# Side chains at the interface of an acetyltransferase minibinder

The target is [ribosomal protein bS18]-alanine N-acetyltransferase from Weissella kandleri.

Target sequence: MMNYQFTTQVAAADLTRITEQAYQHDGWTRQVYEQDLKQATSRYLALRVNGEIIAFLGASWVLDEFSVTNLAVLPVWQGHHLGETLLRETIQRLPQGTRLLLEVRPSNQKAVALYEKIGFQTYFMRPKYYHNPIEDAYLMDYTIK

Starting minibinder: EVWEPPPDPFEDIGEKYVSSPEEAEAFKAVMERTAGKSEAERREAVRRFFREQMAKRLAKGGQGPPYHAIQ

Computed backbone of the complex, before any changes:
């Protein structure tokens, strides 16, 4: 039984801890999260279980565009649809007409399938966007109706 | 709980939107360069500016794009 709570109150240390465990390579550093948390455009939504942050979505919101920068779930908590839970709740918190945008590796088939299930579509491909290994990116978007 | 949108950058750019004097000057240049353009064109230039600033911050730190570990 999943007994979680949403929270918008996050600390850079929690985001970094999750990032280090969930991202194999090239996750944001603590200093990047610290700077991002100061920005008026930044929005974070997290899941808390027993007082601990176990998953989060981070984004930058400028005018009518909401660019997802991070979506991560602690590995021991994966397999419970928590990424979908975070993304759907984020959509509920945004005004109609907001365009959500993200980048994802085409090889990350599970993430791509999730985004397509929600209604995202690929609008562009950016060549050699990712490194280690080199891969293009799907640029996907979804506008809230 | 619906989020409040961030302040409109055309009304109040302040330190909340830009993280350095260099960024503030670069934003001012965008606004000057687009002064004769339609509102839609100016909004697109603003969106592009902030996307580019994010990309610059990530490149400086050697940061990769977000990892989607969501299953």
């Amino acid at each position: 039984m999943m007994n979680y709570q949403f929270t918008t109150q996050v600390a850079a240390a929690d985001l970094t801890r999750i990032t280090e465990q969930a991202y194999q390579h090239d996750g944001w550093t603590r200093q990047v999260y610290e700077q991002d948390l100061k920005q008026a455009t930044s929005r974070y939504l997290a899941l808390r279980v027993n007082g601990e942050i176990i998953a989060f979505l981070g984004a930058s919101w400028v005018l009518d565009e909401f660019s997802v920068t991070n979506l991560a779930v602690l590995p021991v908590w994966q397999g419970h649809h928590l990424g979908e839970t975070l993304l759907r709740e984020t959509i509920q918190r945004l005004p109609q007409g907001t365009r959500l945008l993200l980048e994802v590796r085409p090889s990350n088939q599970k993430a791509v399938a999730l985004y397509e299930k929600i209604g995202f579509q690929t609008y562009f491909m950016r060549p050699k966007y990712y490194h280690n290994p080199i891969e293009d990116a799907y640029l996907m978007d979804y506008t809230i109706k | 709980e619906v989020w409040e949108p961030p302040p409109d950058p055309f009304e109040d750019i302040g330190e909340k939107y830009v993280s350095s004097p260099e960024e503030a000057e670069a934003f001012k240049a965008v606004m000057e360069r687009t002064a004769g353009k339609s509102e839609a064109e100016r909004r697109e230039a603003v969106r592009r500016f902030f996307r580019e600033q994010m990309a610059k911050r990530l490149a400086k730190g050697g940061q990769g794009p977000p990892y989607h570990a969501i299953q």

All structures here, and every gain, loss or neutral effect, are computed estimates rather than measurements.

## The binder's ends and helices

E4D+Q71H was computed to be neutral, so the starting design remained the parent, the best design so far. Binder residue 4 hydrogen-bonded to the target's Arg43 through its backbone, which a shorter side chain left intact. At the binder's far end, His71 gave up packing on the target's Lys110 and hydrogen-bonded to its Gln78.

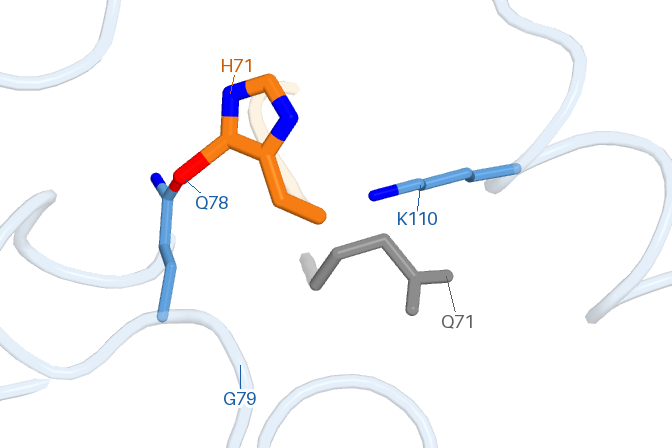
Q71H near the target's Gln78, Gly79 and Lys110, with the old side chain gray, the new one orange and target residues blue. Each close-up shows one of several predicted models, with close polar atoms joined by dashes; some don't hold up in repeat predictions, and the text doesn't count them.

K16L+L58V made no computed difference and was set aside. The binder's first helix lost a backbone hydrogen bond from position 16 to the target's Ala40. In its third helix, the smaller Val58 still lay against the target's Trp28, preserving a nonpolar contact.

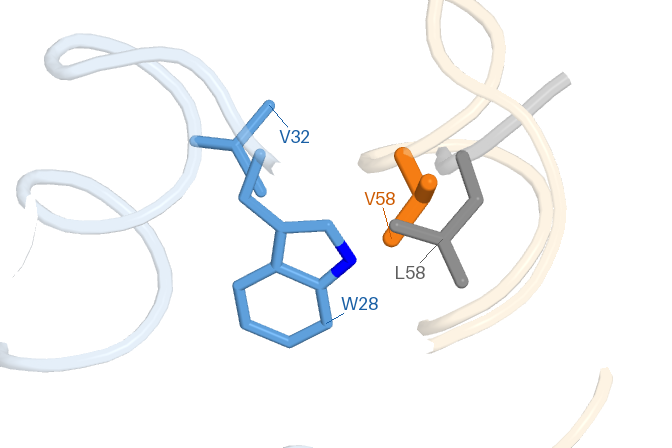
L58V beside the target's Trp28 and Val32.

## The loop before the binder's strand

G64S was computed to be neutral and was not kept. Binder Gly64 had only grazed the target's Asp26 and Trp28. Serine rested against Asp26, and binder Pro66 gained a backbone hydrogen bond to the target's Tyr130, without evident benefit.

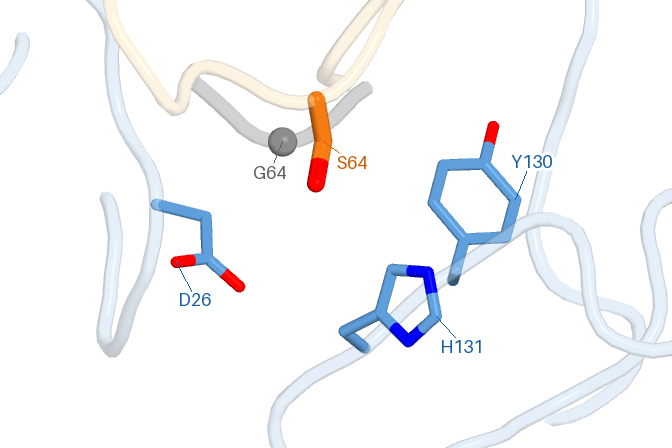
G64S with the target's Asp26, Tyr130 and His131.

With P66I, the computed effect was neutral, and the parent stayed. Binder Pro66 had leaned on the target's Thr69, whereas isoleucine met its Asp26. The loop apparently did not depend on proline's rigid ring here.

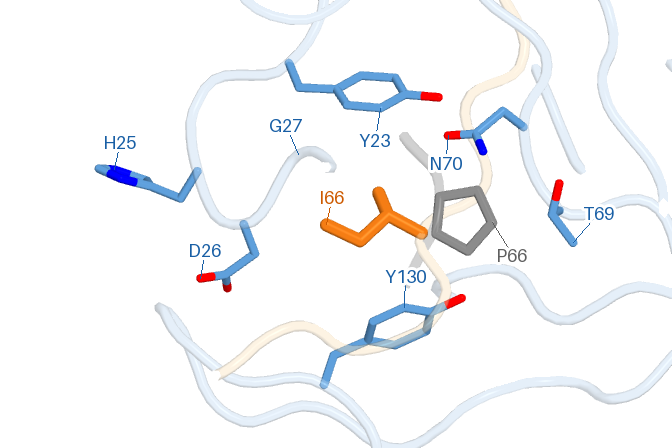
P66I among target residues including Asp26, Thr69 and Tyr130.

## The helical contacts

Y17L+G61E was computed to be favorable, and this mutant became the parent. Binder Tyr17 had packed on the target's Thr41, which leucine only brushed. Binder Gly61 had made no lasting contact, but glutamate hydrogen-bonded to the target's Gln31 and lay along its Gln31 and Val32. Hydrogen bonds from binder Lys16 to target Ala40 and binder His68 to target Glu103 disappeared. The new contact at 61 is a plausible source of the gain, but neither substitution was tested alone.

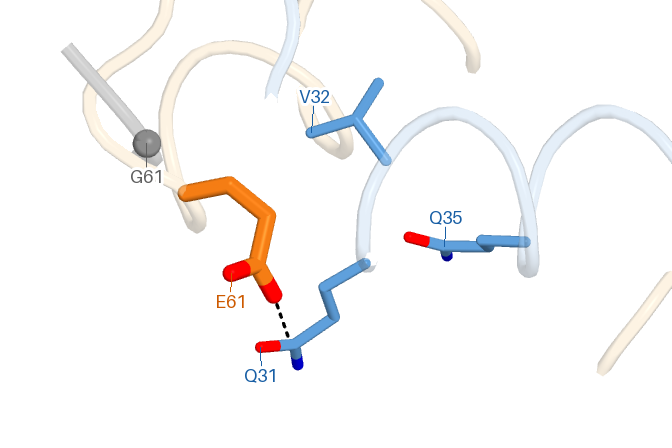
G61E facing the target's Gln31, Val32 and Gln35.

E61H came out neutral in the computation, so glutamate was retained. Histidine still covered the target's Gln31 and Val32 but lacked the hydrogen bond. If this position helps, it probably does so by filling space more than through charge or that bond.

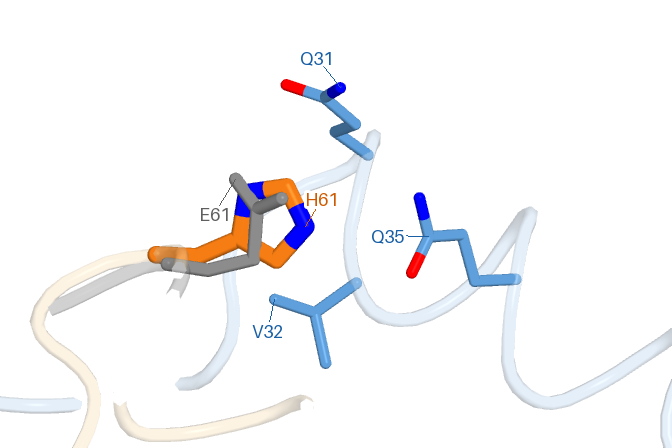
E61H beside the target's Gln31, Val32 and Gln35.

## The binder's strand and tail

H68F was computed to be neutral and was not carried forward. Binder His68 had nestled against the target's Asn70, Leu71, Leu102 and Tyr115, hydrogen-bonding to Tyr115 and, through its backbone, to Asn108. Phenylalanine, whose ring lacks polar atoms, made only glancing contacts. The contacts do not explain why this cost so little.

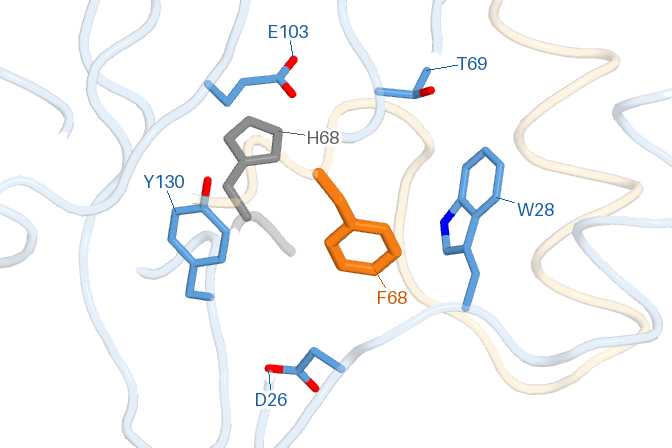
H68F near the target's Asp26, Trp28, Thr69, Glu103 and Tyr130, with the old binder laid onto the new pose.

For Q71Y, the computed result was no real change, and the parent stood. Binder Gln71 had rested on the target's Lys110, while tyrosine merely skimmed that residue, Gln78 and Gly83. The larger ring apparently found no snug site.

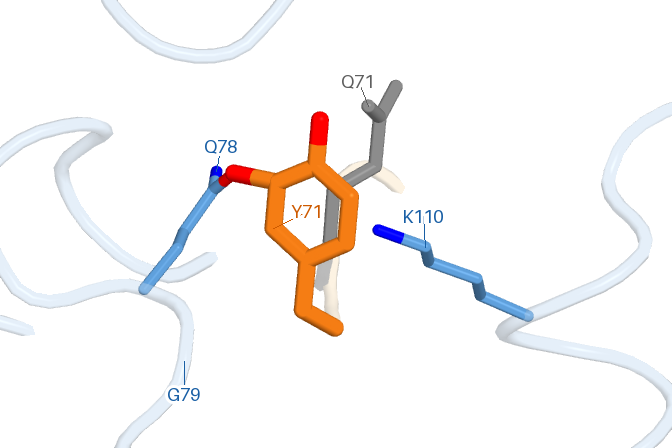
Q71Y near the target's Gln78, Gly79 and Lys110.

H68V+I70D was computed to be neutral and was dropped. Binder Val68 kept nonpolar contact with the target's Leu71 and Tyr115 but lost histidine's hydrogen bonds. Binder Asp70 left the patch of target Leu71, Ala111 and Leu114 that isoleucine had covered, as might be expected of a charged group. The tail seemed tolerant even of these losses.

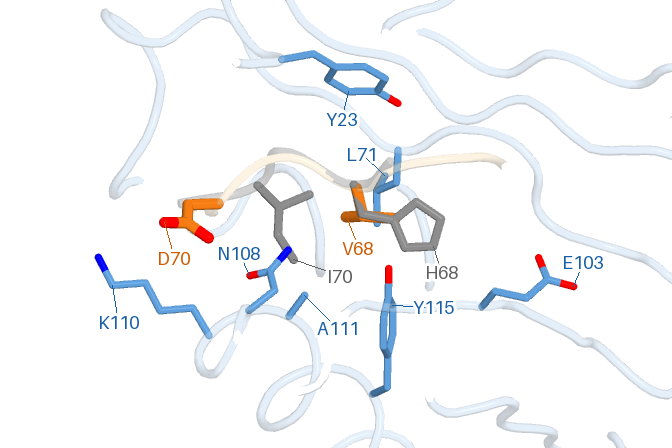
H68V+I70D among target residues including Leu71, Asn108, Ala111 and Tyr115.

L17F+H68Y was computed to be unfavorable, leaving the parent in place. Binder Phe17 packed on the target's Thr41, while binder Tyr68 abandoned the histidine site for the target's Tyr23. The whole binder shifted, losing the salt bridge from its Arg47 to target Glu65 and the hydrogen bond from its Glu61 to target Gln31. Its Arg51 also approached the target's like-charged Arg99. This rearrangement may explain the penalty, which cannot be assigned to either substitution alone.

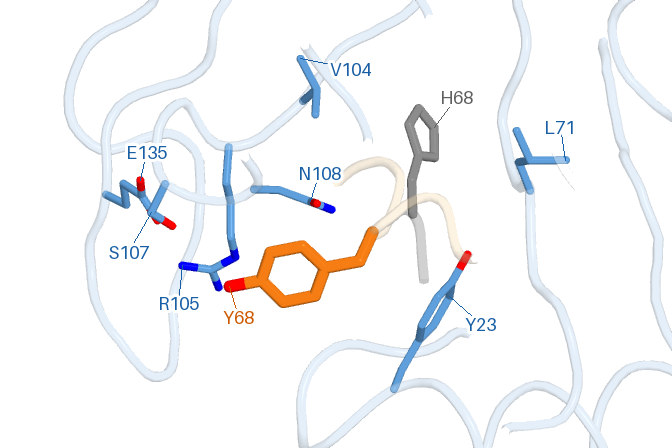
H68Y with target residues including Tyr23, Leu71, Arg105 and Asn108.

## The binder's loops

G64S, now made in the parent carrying Y17L+G61E, was computed to be neutral and was left out. Glycine and serine alike scarcely reached the target's Trp28, so the added hydroxyl had no evident partner.

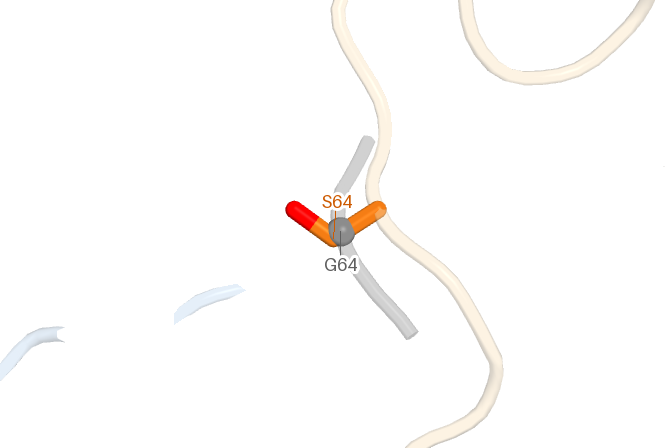
G64S, with no target residue close enough to be drawn.

The computed effect of E4L was neutral, and binder Glu4 stayed. Leucine preserved the backbone hydrogen bond to the target's Arg43, as aspartate had, suggesting that the side chain mattered little. Binder Trp3 gained contact with target Tyr44, while binder Glu1 lost its salt bridge to target Arg93.

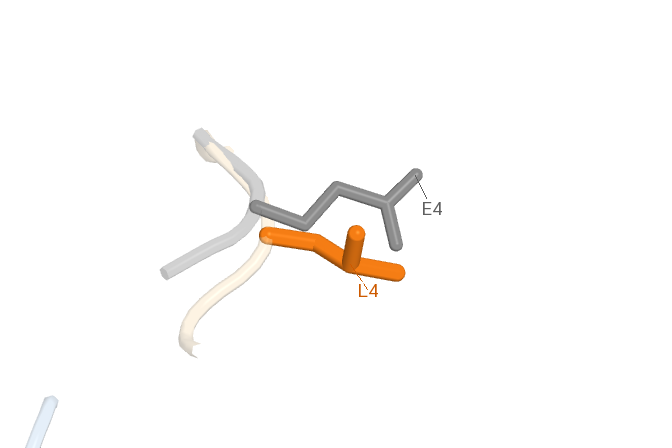
E4L, with no target residue near enough to appear.

E1D was computed to be favorable and gave the next parent. Binder Glu1 had formed a salt bridge with the target's Arg93. The shorter aspartate instead settled against target Thr7 and Thr8, hydrogen-bonding to the side chain and backbone of Thr8, while its own backbone bonded to Arg93. Binder Trp3 also gained packing and a hydrogen bond with target Tyr44. Threonine hydroxyls suit a carboxylate, and this network may have secured the chain end better than the salt bridge did.

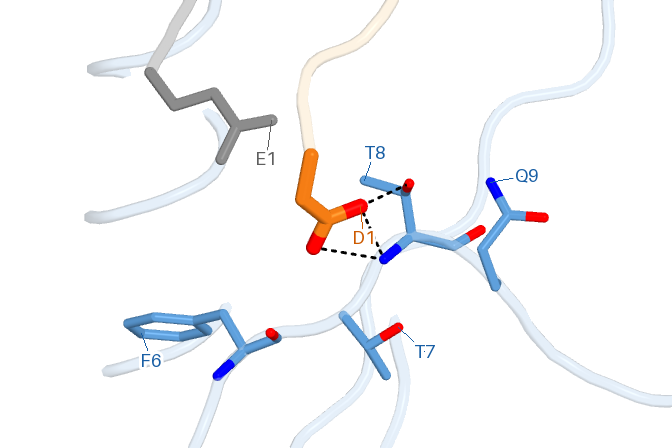
E1D by the target's Phe6, Thr7, Thr8 and Gln9, with the old binder laid onto the new pose.

P9S was computed to be strongly favorable, and the mutant replaced the parent. Binder Pro9 had packed on the target's Leu63, yet serine made no persistent target contact. Binder Ile13 took over on Leu63 as binder Phe10 withdrew, and binder Leu17 settled onto target Ala40 and Thr41. The benefit was probably indirect: removing proline's backbone constraint may have let the first helix seat better.

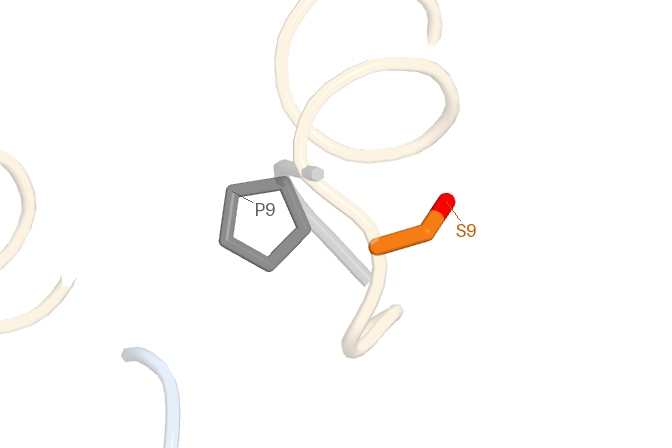
P9S, with the old binder laid onto the new pose and no target residue close enough to be drawn.

## The terminal segments

D1E+H68A was computed to be neutral, so the parent was kept. Binder Glu1 now held the target's Thr7 and Thr8 much as aspartate had, suggesting that either acid could serve in this arrangement. Binder Ala68 lost histidine's packing on target Tyr115 and its bond to target Asn108, but made backbone hydrogen bonds to the target's Glu103 and Tyr115.

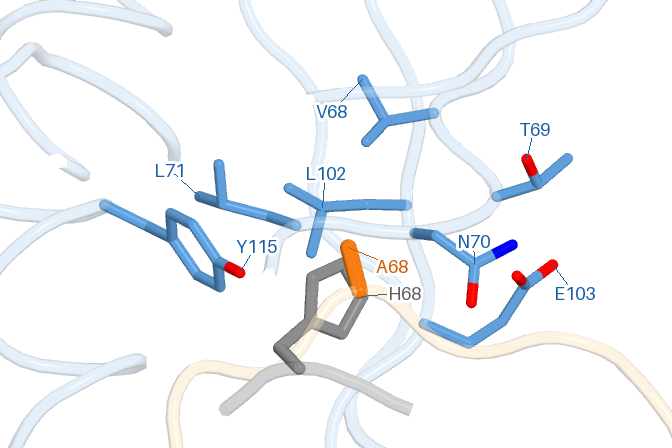
H68A among target residues including Leu71, Glu103 and Tyr115.

Y67F brought no computed change and was not adopted. Binder Tyr67 had contacted the target's Tyr23, Asp26 and Arg105. Phenylalanine stayed on Tyr23, reached the target's Thr19, Gly27 and Asn70, and moved its backbone hydrogen bond from Tyr23 to target Thr69. The hydroxyl appeared dispensable.

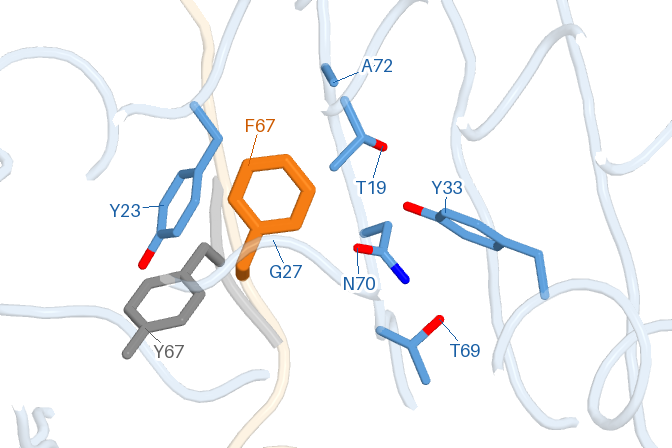
Y67F among target residues including Thr19, Tyr23, Gly27 and Thr69.

P5F was computed to be neutral, and the parent stood. Binder Pro5 had been only loosely near the target's Arg43 and Trp61. Phenylalanine packed on the target's Trp61 and Pro95, a reasonable nonpolar match, but extra contact did not translate into a gain.

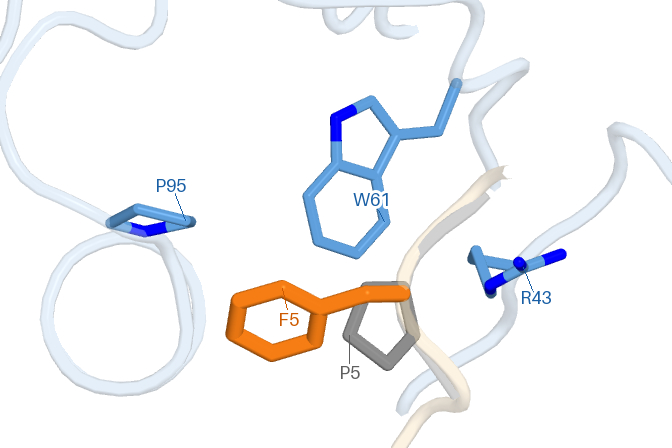
P5F near the target's Arg43, Trp61 and Pro95.

## What this target wants from a binder

The best design carried E1D+P9S+Y17L+G61E. It was computed to be far more favorable than the start, with a confidently predicted interface.

Final sequence: DVWEPPPDSFEDIGEKLVSSPEEAEAFKAVMERTAGKSEAERREAVRRFFREQMAKRLAKEGQGPPYHAIQ

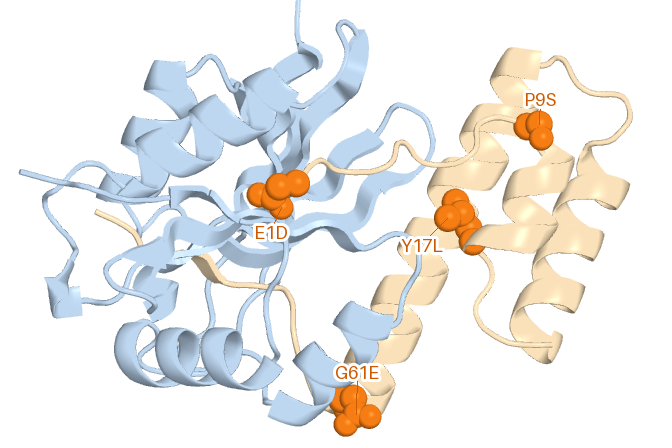
The final complex, with the target pale blue, the binder pale orange and side chains that differ from the start as orange spheres.

The predictions favor an acidic binder residue 1 against the target's Thr7 and Thr8, and serine over proline at binder position 9. In the best model, nonpolar binder Ile13 and Leu17 lay on target Leu63 and on target Ala40 and Thr41, respectively. Glutamate or histidine served at binder position 61, covering target Gln31 and Val32.

Several apparent anchors were never substituted, so their importance is inferred from contacts. Binder Trp3 filled a site including target Leu45, Phe66 and Leu94. Binder Val46 and Phe50 covered target Leu63 and Val62, while binder Arg47 and Arg51 paired with target Asp64 and Glu65. Binder Ala69 joined the target's Leu71 and Val73 through backbone hydrogen bonds.

Binder positions 4, 5, 64, 66, 67 and 71 tolerated the replacements tried, as did 68 in most mutants. The predictions argue against combining Phe17 with Tyr68 in the binder, and against assuming that a larger side chain or an extra contact will improve the design.